Substitutions in a minibinder against the ribonuclease VapC

The target was ribonuclease VapC from Asticcacaulis: MMVIDSSALIALVQKEVTAEACTAAIAAADRLFLSAAVLAEVSVVAGHRGFLPQLQVLMNQMDIEVIPVDEHTAELVTAAYMVWGKGRHKAGLNLMDCFSYVTAKSLDCPLLFVGNDFSQTDIVSAL

The starting design was a 63-residue minibinder: MRESRSRRAERRFAIIALVVYLDELMDALFPPTMSREEKLRELSFYFNRYGPEALFELFRRAR

Modelled complex:
Amino acid sequence: MMVIDSSALIALVQKEVTAEACTAAIAAADRLFLSAAVLAEVSVVAGHRGFLPQLQVLMNQMDIEVIPVDEHTAELVTAAYMVWGKGRHKAGLNLMDCFSYVTAKSLDCPLLFVGNDFSQTDIVSAL
Amino acid sequence: MRESRSRRAERRFAIIALVVYLDELMDALFPPTMSREEKLRELSFYFNRYGPEALFELFRRAR
């Protein structure tokens, strides 16, 4: 099981240096998860940068399970932000990062991410 | 079970490669006189008919 952050999908589609490592992790995982909030974030980025059709193919063809956002999720995201958020912790998570964080912690599985956003938290990296 | 896991990984590699290397794929498989729209339509037909693994194999052989 593995949760995907938007940073990994962007790195993969835009052929960043970590794209091969992200590809291998995605290919090897049994189940793939993505927060609905993070899907909205990456879809807006994809539309703006012109790769929305590519993202839609990935979502449709790799059986990525989308995790809905309900009131309980919002409570968990708020609590995560108060611990790890910008201005509160050196990890400096933004609000969208907290949706990926909460999804991975709630499912008790690694998060696939690129960059330093989560490295200062207790999240388990999928890489 | 190992064959099922191996086939899933192969399928995912093919899908990712086709998405990431779409322009290179179109250049390898179609003449430059075809429009981008025509190339995408033909790729969509092939993908839906034969699947991503077969399309990626065609790409690999055309390179």
């Amino acid at each position: 099981m593995m949760v995907i952050d938007s940073s990994a999908l962007i790195a993969l589609v835009q052929k960043e240096v970590t794209a091969e490592a992200c590809t291998a992790a995605i290919a090897a995982a049994d189940r793939l998860f993505l927060s609905a909030a993070v899907l909205a974030e990456v879809s807006v980025v994809a539309g703006h940068r012109g790769f929305l059709p590519q993202l839609q193919v990935l979502m449709n063809q790799m059986d990525i399970e989308v995790i809905p956002v309900d009131e309980h999720t919002a409570e968990l995201v708020t609590a995560a932000y108060m611990v790890w958020g910008k201005g509160r912790h050196k990890a400096g998570l933004n609000l969208m990062d907290c949706f990926s964080y909460v999804t991975a912690k709630s499912l008790d599985c690694p998060l696939l991410f690129v960059g330093n956003d989560f490295s200062q938290t207790d999240i388990v990296s999928a890489l | 079970m190992r064959e099922s896991r191996s086939r899933r990984a192969e399928r995912r590699f093919a899908i990712i490669a086709l998405v990431v290397y779409l322009d290179e794929l179109m250049d390898a498989l179609f003449p430059p006189t075809m429009s981008r729209e025509e190339k995408l339509r033909e790729l969509s037909f092939y993908f839906n008919r034969y699947g991503p693994e077969a399309l990626f194999e065609l790409f690999r052989r055309a390179r």

The site was mostly helical. Target Leu12, Ile26, Val57, Leu58 and Met62 offered a hydrophobic surface, with polar groups supplied by target Lys15, Gln61 and Asp63. The binder laid its first helix across this surface, while its second reached target Gln61. All structures and outcomes here were computed predictions, not measurements.

Design 1 changed Phe13 to Asn and Ile16 to Met in the first helix, for a large predicted loss. Phe13 had covered target Thr23, Ala24 and Ala27, and Ile16 had sat among target Leu12, Thr23, Ile26 and Met62. The variant could not be placed reliably, perhaps because a small amide and a flexible chain replaced that packing poorly.

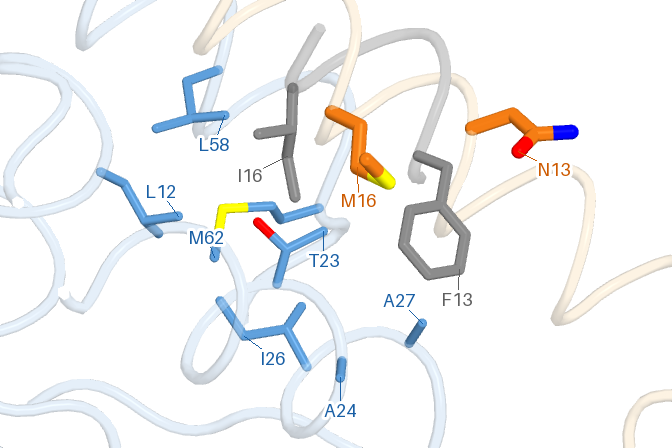
Phe13 to Asn and Ile16 to Met near target Leu12, Thr23 and Ala27, with old side chains gray, new ones orange and target residues blue. Dashes in these pictures mark polar contacts in a single prediction; the text counts only contacts that most of the models share.

Design 2, Tyr21 to Asn and Phe47 to Leu, brought a large predicted gain over the start and became the best design so far. Asn21 only grazed target Lys15, where the tyrosine had rested, while Leu47 in the second helix stayed against target Gln61. Binder Val20 and Glu24 lost their bonds to that lysine, but binder Arg11 and Arg12 formed salt bridges with target Asp63. This shift may explain the gain, though neither substitution was tested alone.

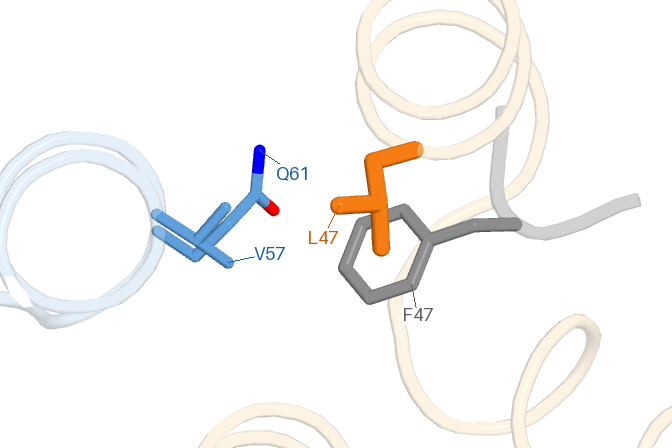
Phe47 to Leu beside target Val57 and Gln61.

Design 3 took Arg12 to Val and Ile16 to Arg, and the predicted loss was large. Arg12 had hydrogen-bonded to the target backbone at Ile26, Ala29 and Asp30, which a valine side chain cannot do. Arg16 probably also put a charge into hydrophobic surroundings. No dependable pose emerged.

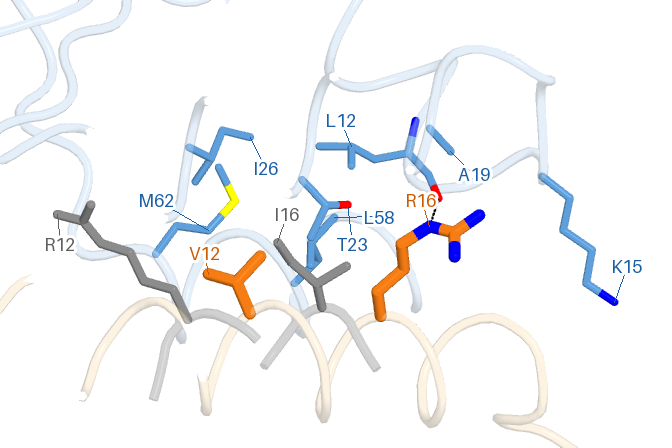
Arg12 to Val and Ile16 to Arg near target Leu12, Ile26 and Met62.

Design 4 combined Arg11 to Tyr, Ile16 to Val and Leu47 to Val, giving a large predicted loss. Tyr11 hydrogen-bonded to target Gln61, but both salt bridges to target Asp63 disappeared. The valines seemed too short, since Val16 no longer reached target Met62 and Val47 let go of target Gln61.

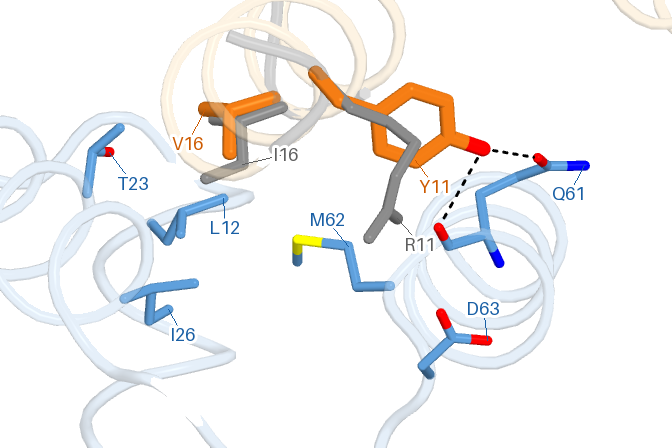
Ile16 to Val and Arg11 to Tyr with target Gln61, Met62 and Asp63.

In design 5, Ile15 to Val and Leu47 to Ile produced a predicted loss. Val15 still touched target Leu58, Gln61 and Met62, and Ile47 added target Val57, so the local contacts offered little explanation. The cost may have come from binder Arg12 losing its salt bridge.

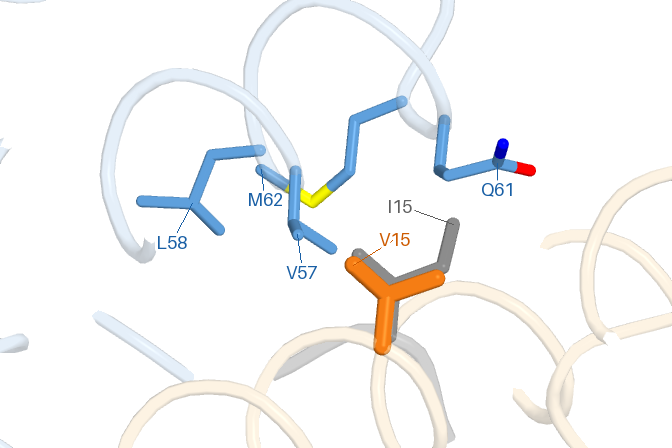
Ile15 to Val among target Leu58, Gln61 and Met62.

Design 6 carried Arg11 to Met, Leu47 to Ser and Asn48 to Tyr. A large predicted loss followed. The old residues had provided, respectively, a salt bridge to target Asp63, packing against target Gln61, and hydrogen bonds to target Asn60 and Gln61. None of their replacements held a stable contact, and binder Arg12 lost its salt bridge too.

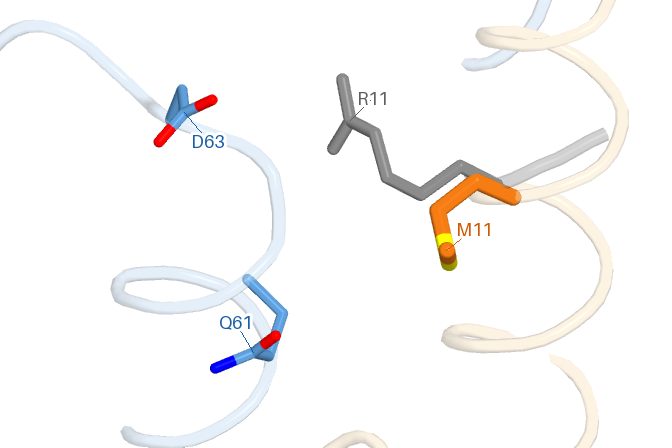
Arg11 to Met near target Gln61 and Asp63.

Design 7 changed Val20 to Thr and Tyr46 to Leu for a predicted gain, and both were carried forward. Thr20 lay against target Lys15 as valine had and restored a backbone hydrogen bond to it. A similarly shaped but more polar residue may have suited the lysine's neighborhood. Binder position 46 made no lasting contact before or after, though it could have contributed indirectly.

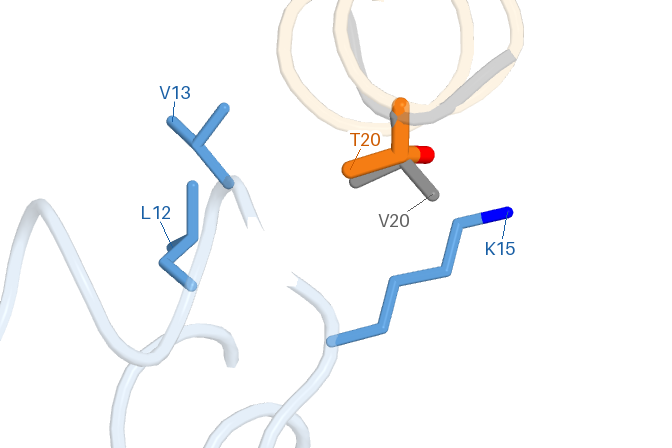
Val20 to Thr beside target Leu12, Val13 and Lys15.

With Arg11 to His and Arg12 to Val, design 8 showed a predicted loss. His11 merely brushed target Gln61. Val12 retained packing against target Ile26 and Ala27, but the hydrogen bonds from that position to the target backbone were gone, as were both salt bridges. Hydrophobic contact apparently replaced only part of what the arginines did.

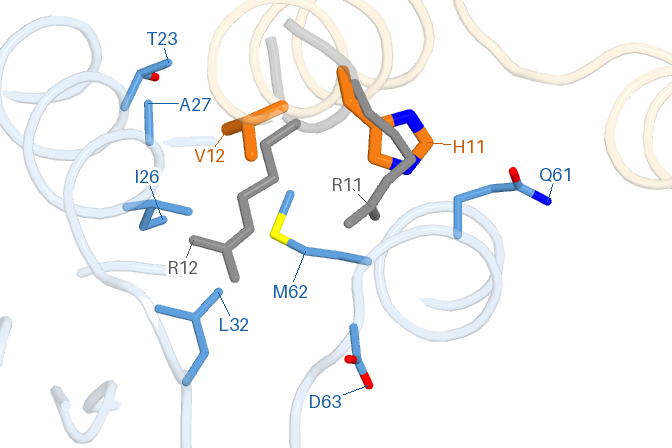
Arg12 to Val and Arg11 to His near target Ile26, Ala27 and Asp63.

Design 9 introduced Ala28 to Val, Arg36 to Phe and Ser44 to His, and its predicted gain made it the best design so far. In the second helix, Phe36 settled against target Pro53, which the arginine had hardly reached, and His44 met target Val57 and Asn60, where serine had made no regular contact. Binder Val28 stayed off the interface. The two rings plausibly helped by widening the contact surface.

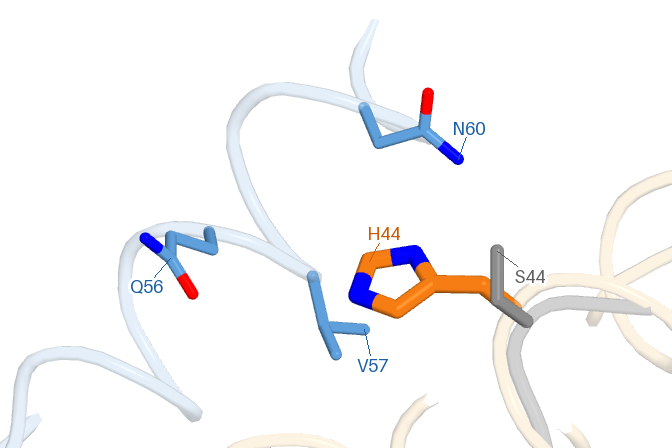
Ser44 to His with target Gln56, Val57 and Asn60.

Design 10, Phe13 to His and Leu47 to Met, came out as a predicted loss. Met47 kept target Gln61 and added Val57, but the smaller, more polar His13 held only target Ala27 and gave up Thr23. That reduced coverage may have been the cost.

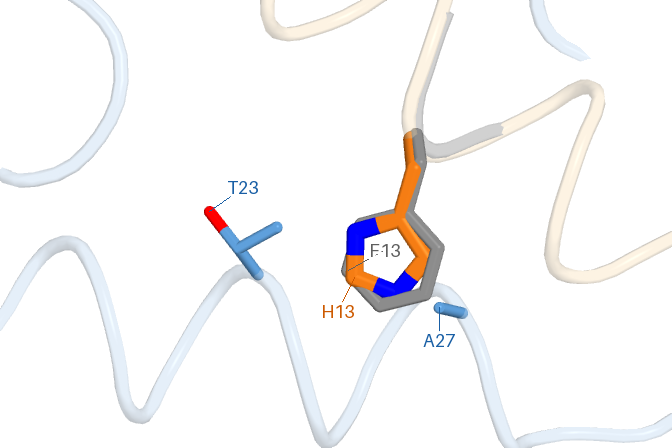
Phe13 to His beside target Thr23 and Ala27.

Ile15 to Leu and Leu47 to Glu gave design 11 a large predicted loss. Leu15, branched differently, lost target Leu58, and the charged Glu47 only skimmed target Val57 and Gln61. Binder Arg12 also parted from target Asp63, so both packing and charge pairing appeared to suffer.

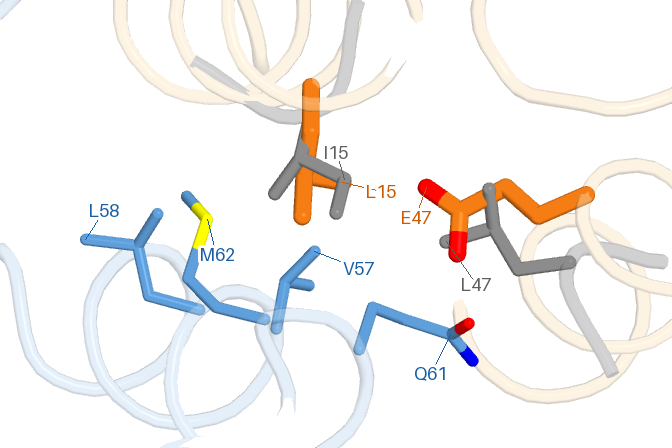
Ile15 to Leu and Leu47 to Glu near target Val57, Leu58 and Gln61.

Design 12 changed Leu22 to His and His44 to Gly, at a large predicted loss. In the first helix, His22 kept target Gln54 but lost Pro53. Gly44 had no side chain to offer target Val57 and Asn60, and may also have loosened the second helix.

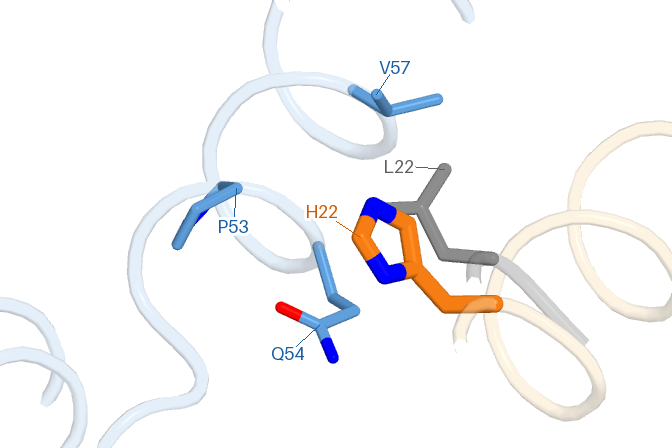
Leu22 to His beside target Pro53 and Gln54.

Design 13, Phe13 to Tyr and Leu22 to Met, left the prediction about level and was not kept. Tyr13 covered target Thr23 and Ala27 as phenylalanine had, while Met22 held target Pro53 and Gln54 and added Val57. Preserving aromatic and hydrophobic character seemed to suffice.

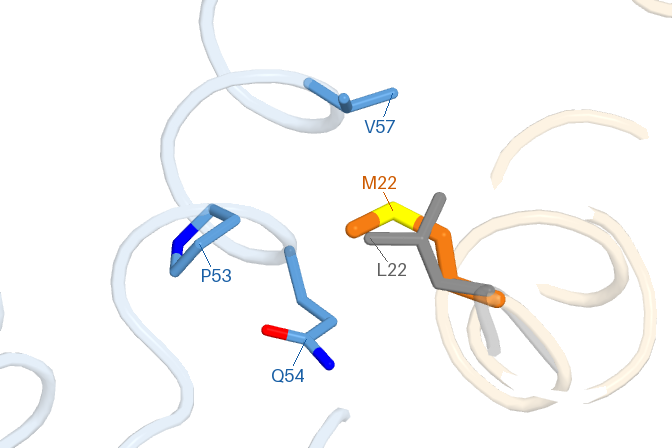
Leu22 to Met with target Pro53, Gln54 and Val57.

Design 14 combined Ser4 to Thr, Leu18 to Ile and Asn48 to Asp with essentially no predicted change, so design 9 stood. Thr4, in a binder loop, remained out of contact, and Ile18 came just within reach of target Val57. Asp48, close to asparagine in shape, preserved the hydrogen bond to target Gln61.

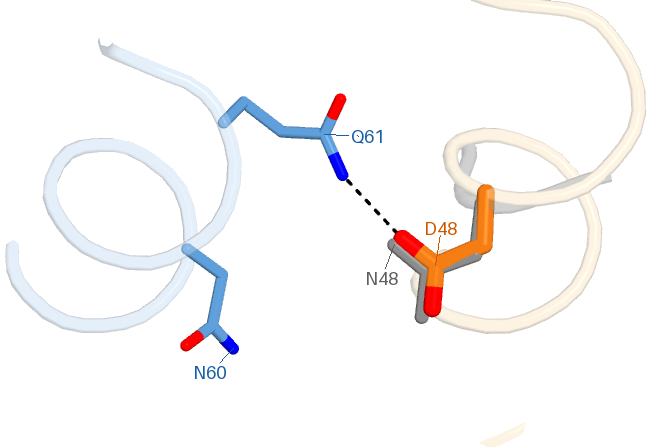
Asn48 to Asp near target Asn60 and Gln61.

In design 15, Leu47 to Asp and Asn48 to His led to a large predicted loss. Asp47 gained a hydrogen bond to target Gln61, but His48 lost its own, and binder His44 came away from target Val57 and Asn60. The new bond apparently could not compensate for a less well seated second helix.

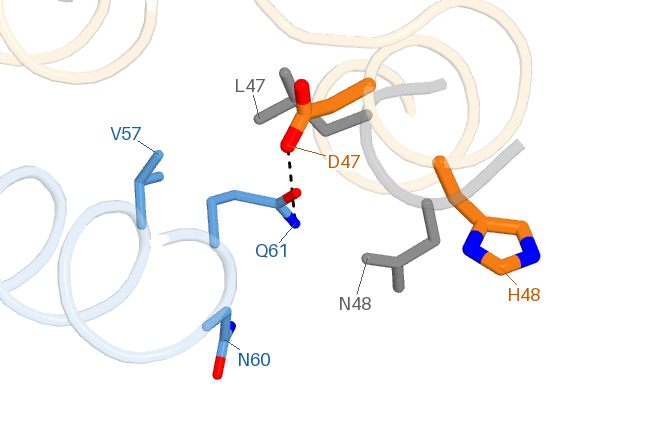
Leu47 to Asp and Asn48 to His beside target Val57, Asn60 and Gln61.

Design 16 took Ile16 to Asn, Asp23 to Gln and Phe36 to Leu. The result was a large predicted loss, with no trustworthy placement. Asp23 had scarcely touched target Gln54, so likelier causes were an amide facing target Leu12 and Met62, or removal of the ring from against target Pro53.

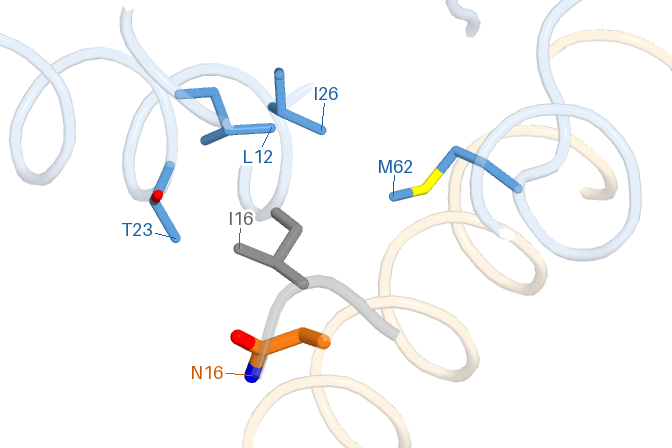
Ile16 to Asn, laid onto the earlier design's pose, among target Leu12, Thr23, Ile26 and Met62.

Design 17, Val19 to Ala and Thr20 to Ala, was predicted to roughly match the best design so far and did not replace it. Ala19 lost target Gln54 but kept Val57 and Leu58. Ala20 still touched target Lys15 without the backbone hydrogen bond, and a new bond from binder Asn21 to that lysine may have compensated.

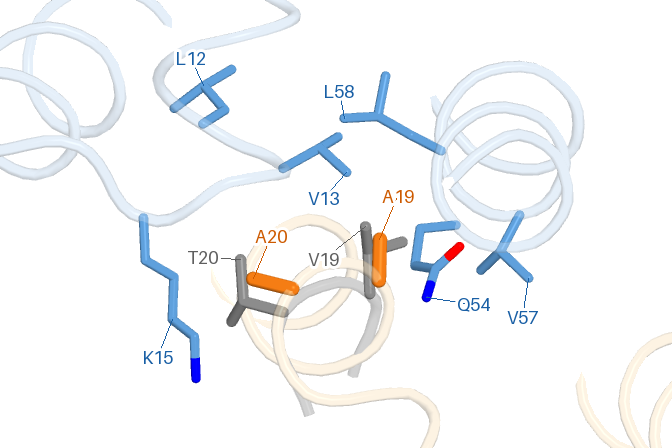
Val19 to Ala and Thr20 to Ala near target Lys15, Val57 and Leu58.

Design 18 changed Ala9 to Val, Arg12 to Phe and Pro52 to Ala, for a large predicted loss. Ala9 had rested on target Ala27, and Pro52, in the third helix, had just grazed target Gln61. The new pose was too uncertain to read, but phenylalanine could not have supplied the arginine's hydrogen bonds or salt bridge.

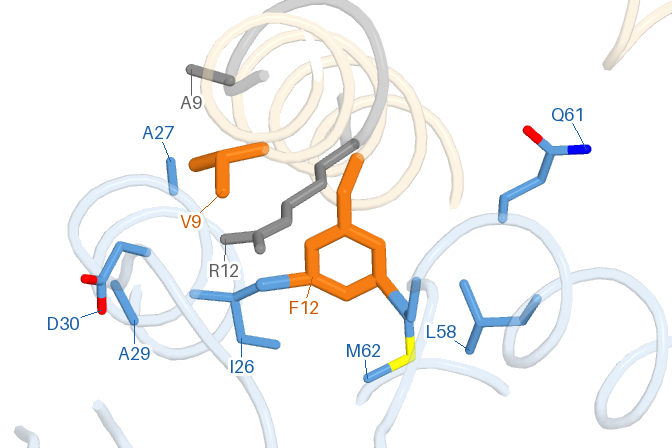
Arg12 to Phe and Ala9 to Val near target Ile26, Ala27, Ala29 and Asp30.

Design 9 was the best overall, with a confidently modelled interface and a large predicted gain over the start. It carried Val20 to Thr, Tyr21 to Asn, Ala28 to Val, Arg36 to Phe, Ser44 to His, Tyr46 to Leu and Phe47 to Leu.

Its sequence was: MRESRSRRAERRFAIIALVTNLDELMDVLFPPTMSFEEKLRELHFLLNRYGPEALFELFRRAR

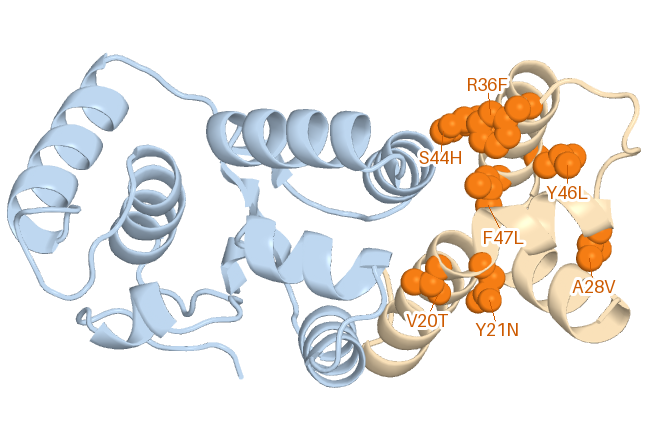
The final complex, with the target pale blue, the binder pale orange and side chains that differ from the start as orange spheres.

Because substitutions always came in groups, the preferences at single positions remain inferences. On the binder's first helix, the predictions favored Arg12, bonding to the target backbone and Asp63, and isoleucines at 15 and 16 against the hydrophobic surface around target Met62. They accepted Phe or Tyr at binder position 13, Leu or Met at 22, and small side chains at 19 and 20. On the second helix they favored Phe36 against target Pro53, His44 against target Val57 and Asn60, and Leu47 with Asn or Asp at 48 beside target Gln61. They argued against replacing binder Arg12, Ile15, Ile16 or Leu47, even conservatively in the hydrophobic positions, and against putting polar or charged groups where that hydrophobic packing lay.